Q: The target is a DUF465 domain-containing protein from Aurantimonadaceae.

Its sequence: MPICLLSMTMKEEEMIVERKALKLRERMNKLTDRKAQIERRIVEEMRRPLPDSVRLATLKRLRLRMKDEVAAIGRQLRPRLPRPSQPSFS

The starting minibinder: PPRRRRRRRRRRLRRLASALFGALPVMSFLDKQIDKNPHSRRLRRMLEAFEEAFEAVLDALLNVDEEEEEQ

This is the structural model for those sequences.
Amino acid sequence: MPICLLSMTMKEEEMIVERKALKLRERMNKLTDRKAQIERRIVEEMRRPLPDSVRLATLKRLRLRMKDEVAAIGRQLRPRLPRPSQPSFS
Amino acid sequence: PPRRRRRRRRRRLRRLASALFGALPVMSFLDKQIDKNPHSRRLRRMLEAFEEAFEAVLDALLNVDEEEEEQ
Repeated sequence: MPICLLSMTMKEEEMIVERKALKLRERMNKLTDRKAQIERRIVEEMRRPLPDSVRLATLKRLRLRMKDEVAAIGRQLRPRLPRPSQPSFS
Repeated sequence: PPRRRRRRRRRRLRRLASALFGALPVMSFLDKQIDKNPHSRRLRRMLEAFEEAFEAVLDALLNVDEEEEEQ
């Protein structure tokens, strides 16, 4: 077990984790904004007298992909689940 | 002719969408590589460039509107 720089290694890990969480939140916010922009365009297209089905399908696929990306980031931001606390003492 | 204009617009739309869908896995891959090498400035610059390109392509796609001739 390397013991040199142990306290620096622990502080560096904390800084890396904190920086990663901040970057993930920024990315989640950006993706949420992008998803909102796509949703507005879907509504606008559906309001047209002759909506373009190719454009709508493309926008809906993008919306779904943005939703999936936001969900993936959310899983990275959640703490690992602790072991289930199941009182089984009878 | 309206059919030719519609075909050009749909072709542009498909190209832009393909670029966006192709860029997302690369950005996700770069995120994972950065996790492995947190001090790599090169990886962060690559991700930032992809994010900027993604924003530009998305903006272009969102502005590809079907033009109504006259109301």

A: Every structure and verdict here comes from computed predictions of the interface, with no affinity measured.

Q: The first trial changes the binder from F to M at position 21, L to V at 61 and L to V at 62. What happens?

A: This is predicted to destabilize the complex greatly. Binder M21 and V61 keep their partners, but V62, in the second helix, stops nestling against target I38 and R41 and loses a backbone hydrogen bond to R55. Valine may be too short there, though the changes are not separated.

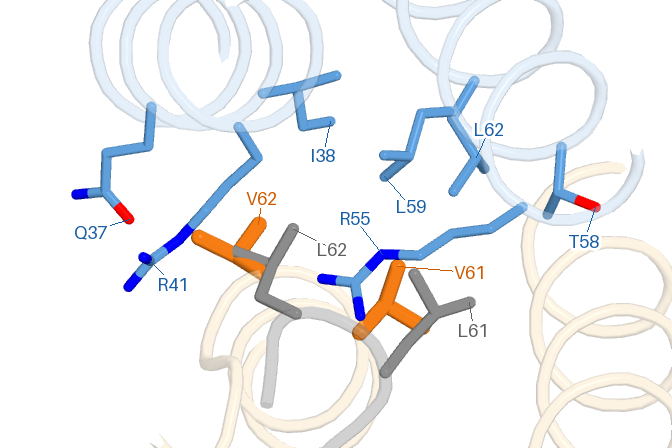
L to V at 61 and 62 near target I38, R41 and L62, with old side chains gray, new ones orange and target residues blue. These views use one predicted model apiece and draw its polar contacts as dashes; some don't hold up in repeat predictions, and the text doesn't count them.

Q: What about R to M at position 10, R to L at 14, L to N at 20 and D to W at 31?

A: It scores far below the starting design, with no reliable pose. These first-helix changes remove salt bridges from binder R10 to target D52 and from binder D31 to target R27, and put a polar group where leucine met target L62. Any of these could matter.

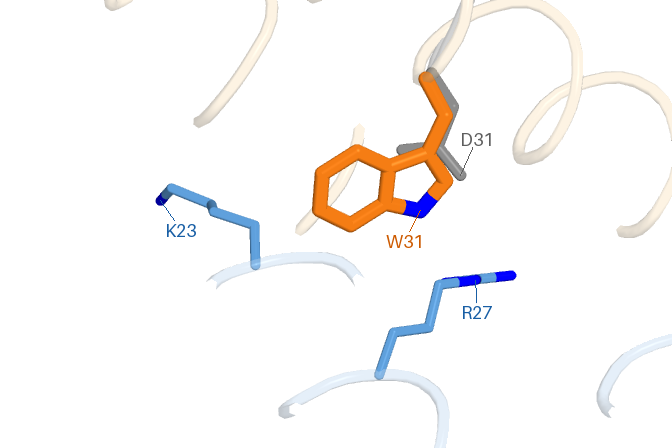
D to W at 31, overlaid on the earlier pose, near target K23 and R27.

Q: And F to Q at position 54, L to D at 58 and E to R at 66?

A: A much weaker binder is expected, and its placement is uncertain. Binder F54 and L58 covered target R34, I38 and M66, while position 66 had no stable partner. Polar replacements probably suit that greasy patch poorly.

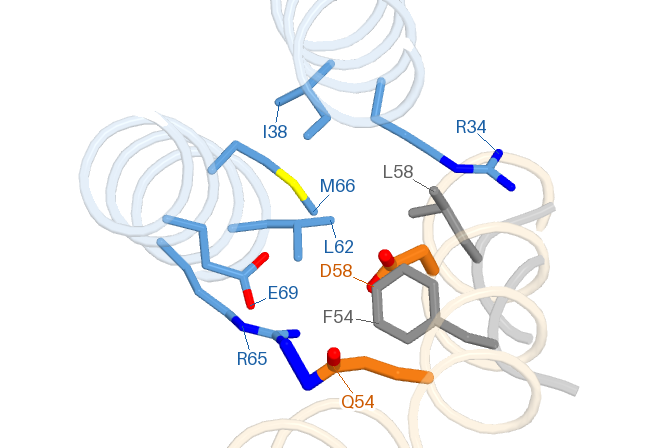
F to Q at 54 and L to D at 58, near target R34, I38 and M66.

Q: How do L to T at position 24, P to A at 25 and E to K at 51 fare?

A: They are predicted to be severely damaging, leaving no dependable pose. Binder L24 lay against target R65 and M66, and binder E51 paired with target R27, which lysine would likely repel. Binder P25 had no lasting contact.

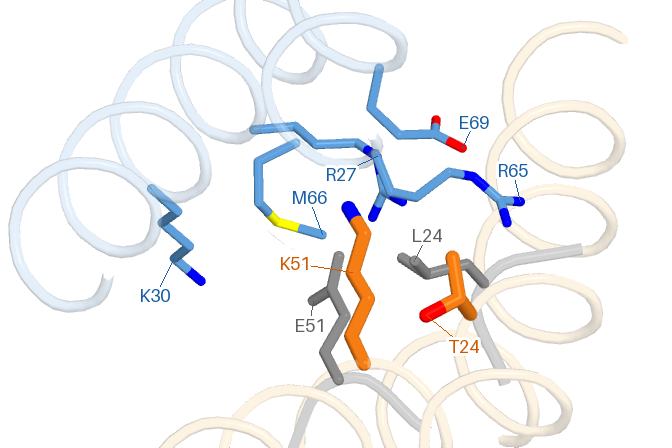
L to T at 24 and E to K at 51, overlaid on the earlier pose, near target R27, R65 and M66.

Q: What follows from L to I at position 13, S to R at 28 and E to L at 66?

A: The set is predicted to be advantageous and becomes the working design. Binder R28 forms a salt bridge with target E69 that serine could not, plausibly outweighing its closeness to target R65. Binder I13 keeps target R55 and T58 but loses V54, and binder L66 finds no partner.

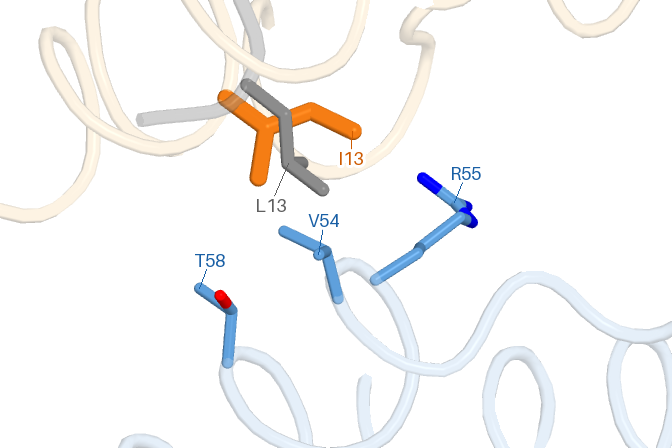
L to I at 13, beside target V54, R55 and T58.

Q: Now R to E at position 10, R to Y at 44 and E to A at 67?

A: This scores below the working design. Binder E10 still touches target V54, but faces target D52 with a like charge where arginine made a salt bridge. Binder Y44 ends a possible repulsion from target R19 without gaining a contact, and position 67 stays unengaged.

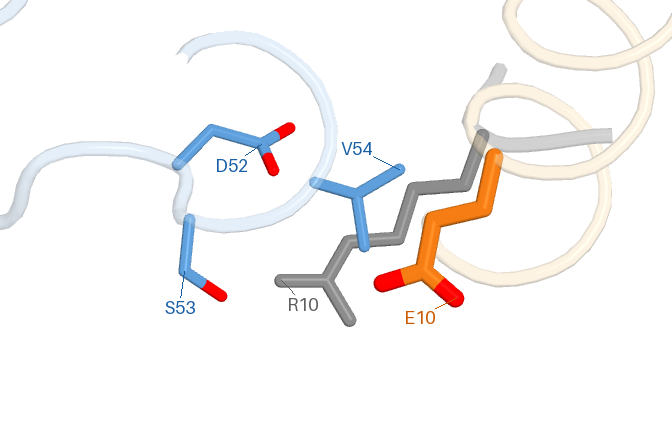
R to E at 10, near target D52 and V54.

Q: Suppose R to E at position 10 comes with F to L at 21, L to F at 61 and D to P at 65?

A: Together they are predicted to stabilize the complex, and all carry forward. Binder F61 spreads across target T58, L59 and L62, where leucine lay against T58. Binder L21 keeps its neighbors and adds a backbone hydrogen bond to target R65, while binder P65 meets target R55. Broader nonpolar contact may explain the gain. Binder E10 still faces target D52, so that mismatch appears affordable.

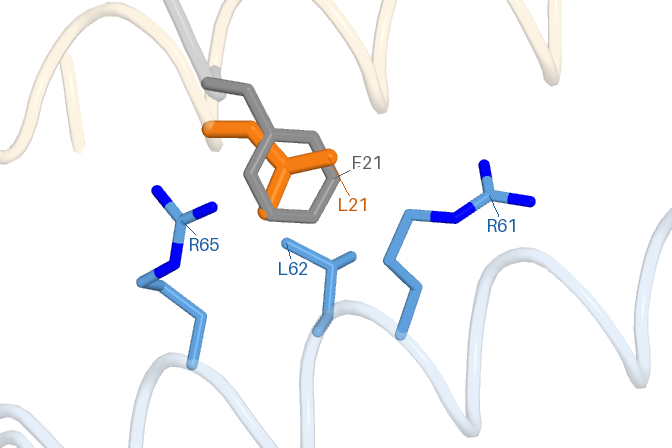
F to L at 21, against target R61, L62 and R65.

Q: What about R to N at position 9, D to E at 35, E to W at 55 and E to T at 69?

A: The prediction is heavy damage. The binder loses salt bridges from these positions to target D52, K20, R34 and R48, respectively. Binder W55 reaches target L31, R34 and M66, but the pose shifts, and the added bulk apparently fails to compensate.

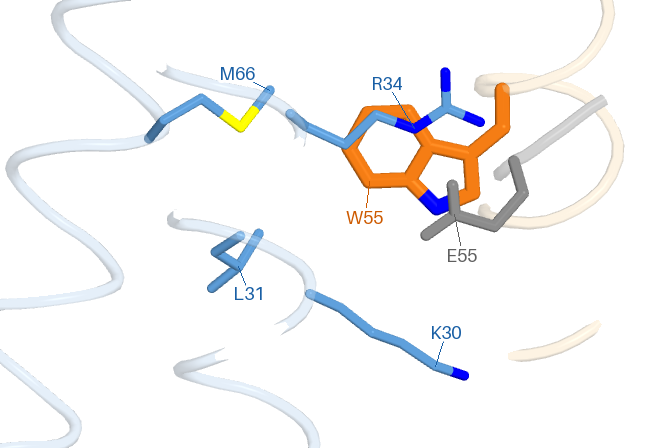
E to W at 55, near target L31, R34 and M66.

Q: And P to D at position 25, R to Y at 44 and E to D at 48?

A: A stronger binder is expected, so this becomes the working design. Binder D25 gains a salt bridge to target R65, and binder D48 to target K23. Binder Y44 rests along target R19 and K23, replacing a positive charge beside R19. All seem suited to this basic surface, although tyrosine also appeared in a losing set.

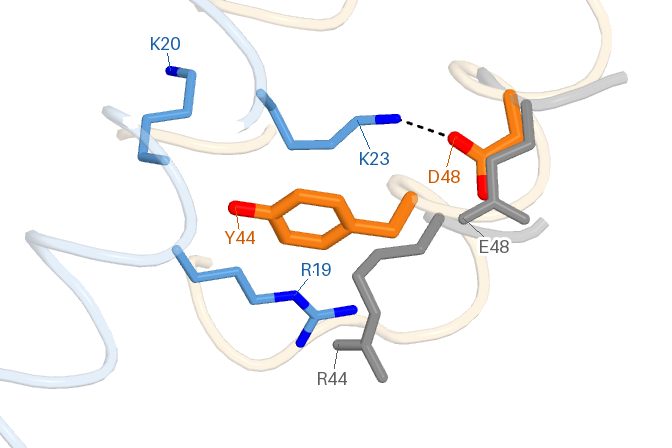
R to Y at 44 and E to D at 48, near target R19 and K23.

Q: What of L to R at position 24, D to N at 25, Y to R at 44 and E to K at 51?

A: The variant falls far below the working design and has no trustworthy pose. Binder L24 and D25 engaged target R65, while binder Y44 and E51 engaged target R19, K23 and R27. Each change makes the binder more positive opposite these basic residues, suggesting repulsion.

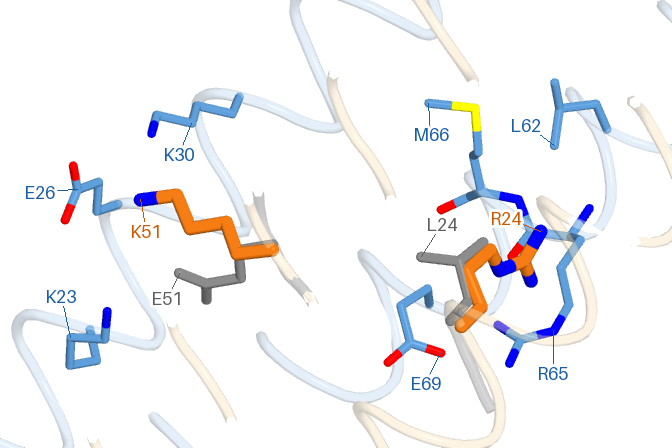
L to R at 24 and E to K at 51, overlaid on the earlier pose, near target K23 and R65.

Q: How about D to E at position 35, D to S at 48 and L to P at 62?

A: Strong destabilization is predicted, with the pose unresolved. The binder's aspartates paired with target K20 and K23, and its L62 sat against target Q37 and R41. Serine lacks the charge, and proline may distort the second helix.

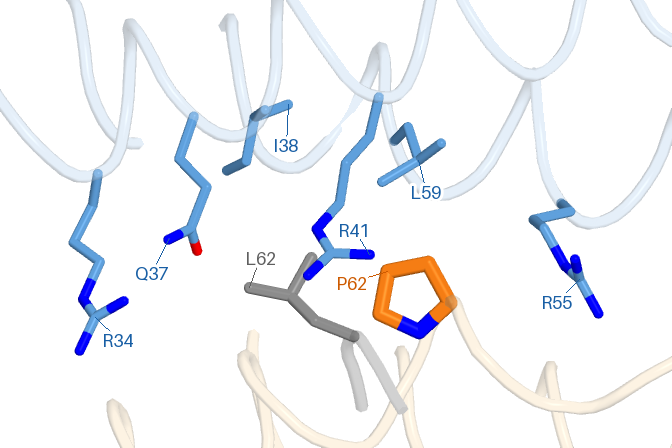
L to P at 62, near target Q37, I38 and R41.

Q: Then L to Y at position 24, E to K at 55 and E to K at 68?

A: This is expected to be a far weaker binder. The lysines forfeit salt bridges to target R34 and R48. Binder Y24 reaches target L62 and M66 as well as R65, but the pose moves and other first-helix contacts slip. The charge reversals are plausible causes.

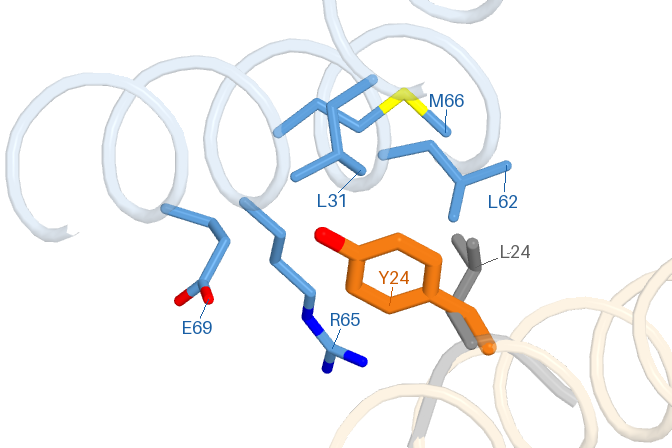
L to Y at 24, with the old binder overlaid on the new pose, near target L62, R65 and M66.

Q: What comes of L to S at position 24, D to G at 31 and L to R at 62?

A: They are predicted to be very damaging, and the binder docks differently. Binder S24 leaves target R65 and hydrogen bonds to K35, binder G31 loses target K20 and R27, and binder R62 only grazes target R41. Losing these anchors together may undo the original arrangement.

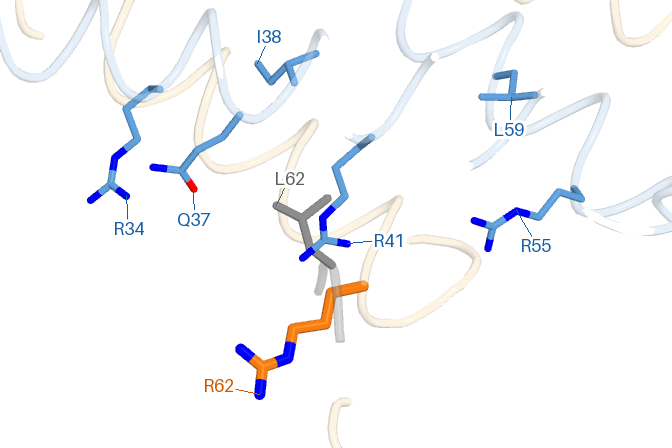
L to R at 62, near target Q37, I38 and R41.

Q: And R to K at position 14, L to F at 66 and E to Q at 68?

A: These are predicted to be tolerated, with about the same result, and are not kept. Binder K14 still meets target V54. In the tail, binder F66 adds contact with target E45 while binder Q68 loses the salt bridge to target R48. The effects may be small or may cancel.

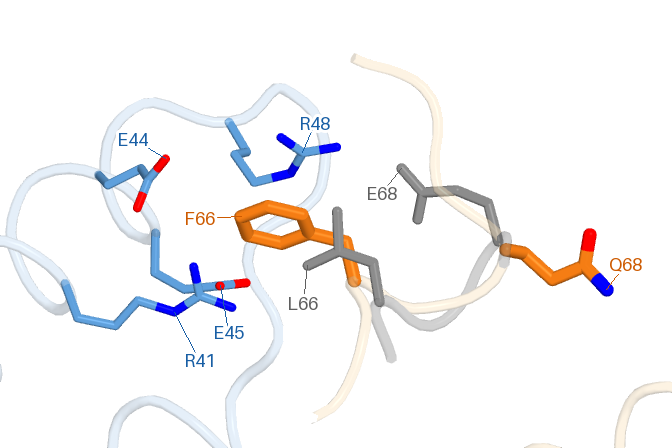
L to F at 66 and E to Q at 68, near target E45 and R48.

Q: What about L to Y at position 21, L to R at 24, E to K at 51 and L to M at 58?

A: It ranks below the working design. Binder Y21 hydrogen bonds to target R61 and binder M58 adds target L62, but the pose shifts. Positions 21 and 24 largely let go of target R65, and binder K51 loses the bridges to target K23 and R27, again suggesting that this surface disfavors positive charge.

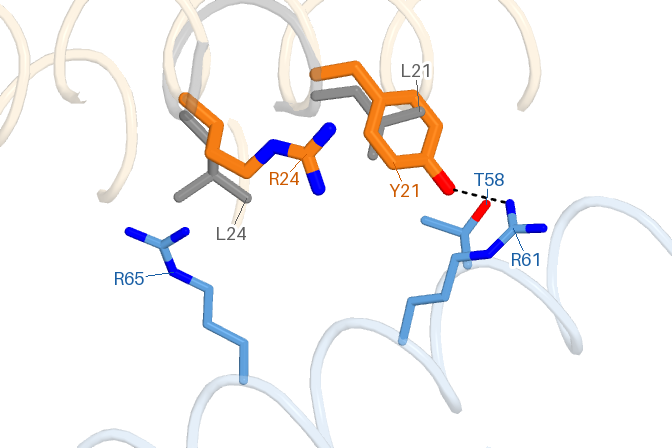
L to Y at 21 and L to R at 24, with the old binder overlaid on the new pose, near target R61 and R65.

Q: How do E to R at position 10, R to I at 14, H to G at 39 and L to D at 66 compare?

A: They score about level with the working design, which stays. Binder R10 regains target D52, and binder I14 keeps target V54. Binder D66 pairs with target R48 and R55 but approaches acidic E45. Binder G39 gives up target E12 and I16, perhaps offsetting the new bridges.

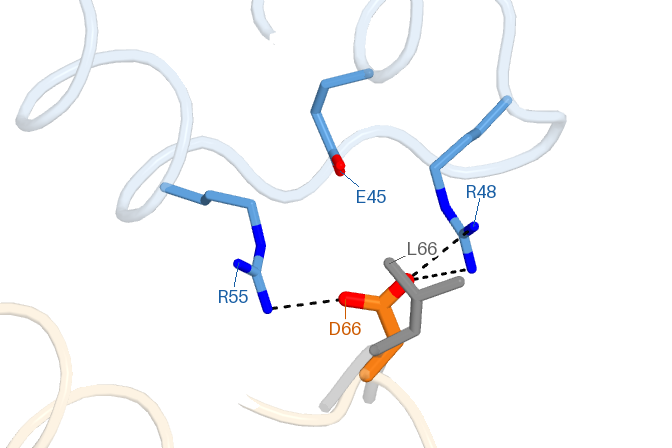
L to D at 66, among target E45, R48 and R55.

Q: And D to E at position 31, L to I at 62 and L to F at 66?

A: A weaker binder is expected. Binder E31 keeps its bridge to target R27 but leaves K20 and nears acidic E69. Binder I62 trades side-chain contact with target Q37 and R41 for I38, while binder F66 stays against target R48. With contacts both gained and lost, the cause is unclear.

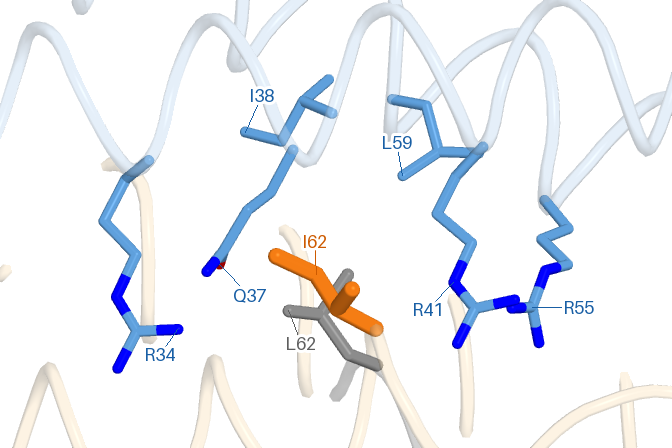
L to I at 62, near target Q37, I38 and R41.

Q: What happens with R to N at position 9, E to T at 10 and H to G at 39?

A: The complex is predicted to be much less stable. Binder N9 loses the bridge to target D52, and binder T10 and G39 only brush target V54 and I16. Since that glycine appeared in a tolerated set, suspicion falls on positions 9 and 10.

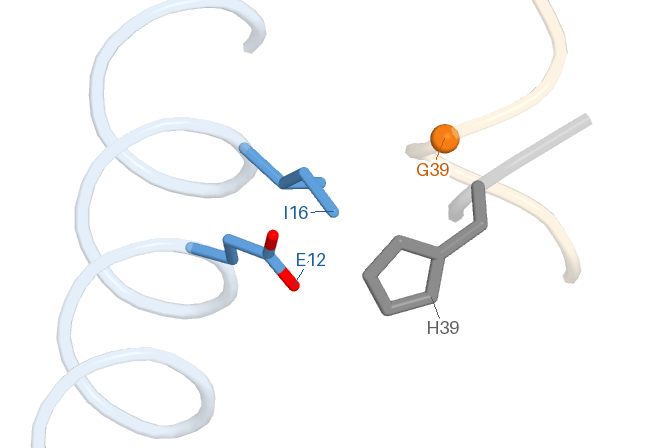
H to G at 39, near target E12 and I16.

Q: What about I to R at position 13, R to E at 28 and F to W at 61?

A: This scores far below the working design. Binder R13 exchanges nonpolar contact with target V54 and T58 for a like charge beside R55. Binder E28 loses the bridge to target E69, and binder W61 keeps target T58 and L59 but misses L62. Each could contribute.

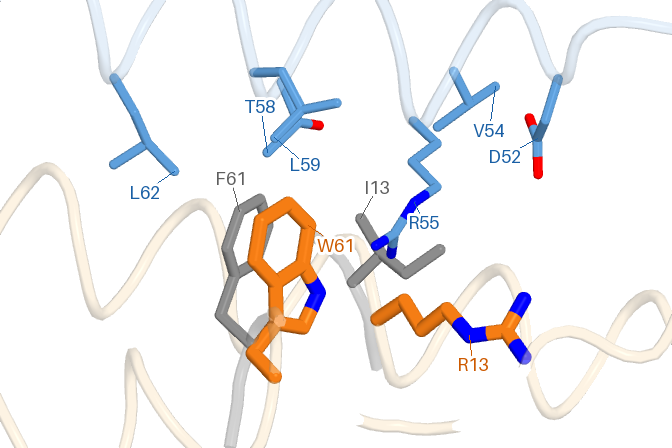
I to R at 13 and F to W at 61, near target V54, R55, T58 and L62.

Q: Which design is best overall?

A: The working design from the ninth trial, which also carries the fifth and seventh trials' changes. It scores far above the start, with a confidently modelled interface.

Its sequence: PPRRRRRRRERRIRRLASALLGALDVMRFLDKQIDKNPHSRRLYRMLDAFEEAFEAVLDAFLNVPLEEEEQ

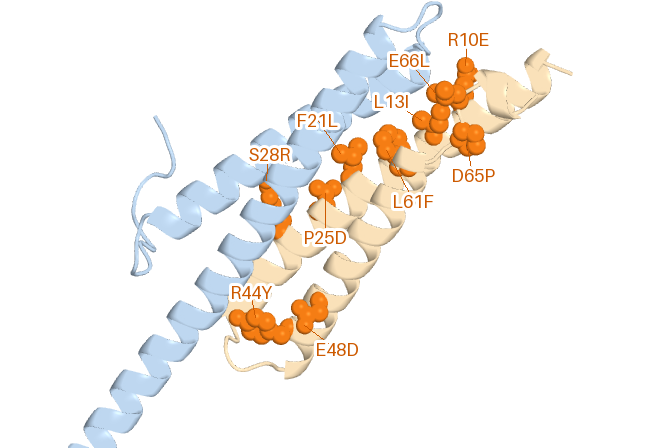
The final complex, with the target pale blue, the binder pale orange and side chains that differ from the start as orange spheres.

Q: What does this target want from a binder?

A: The changes came in groups, so single-position preferences are inferences. The predictions favor nonpolar side chains along both binder helices: I13 against target V54 and T58, leucines at 20, 21 and 24 along target R61, L62 and R65, F54 and L58 by target L31 and R34, F61 over target T58, L59 and L62, and L62 by target Q37 and R41.

Around these, they favor acidic binder residues facing basic target ones: D25 to R65, D31 to R27, D35 to K20, D48 and E51 to K23, and E55 to R34, with binder Y44 alongside target R19. Binder arginines fit at 9 and 28, opposite target D52 and E69. Binder positions 10, 14 and 66 appear more flexible.

The predictions disfavor sets that add positive charge at binder positions 13, 24, 51 or 55, make the nonpolar contacts polar, or replace the leucines at 24 and 62.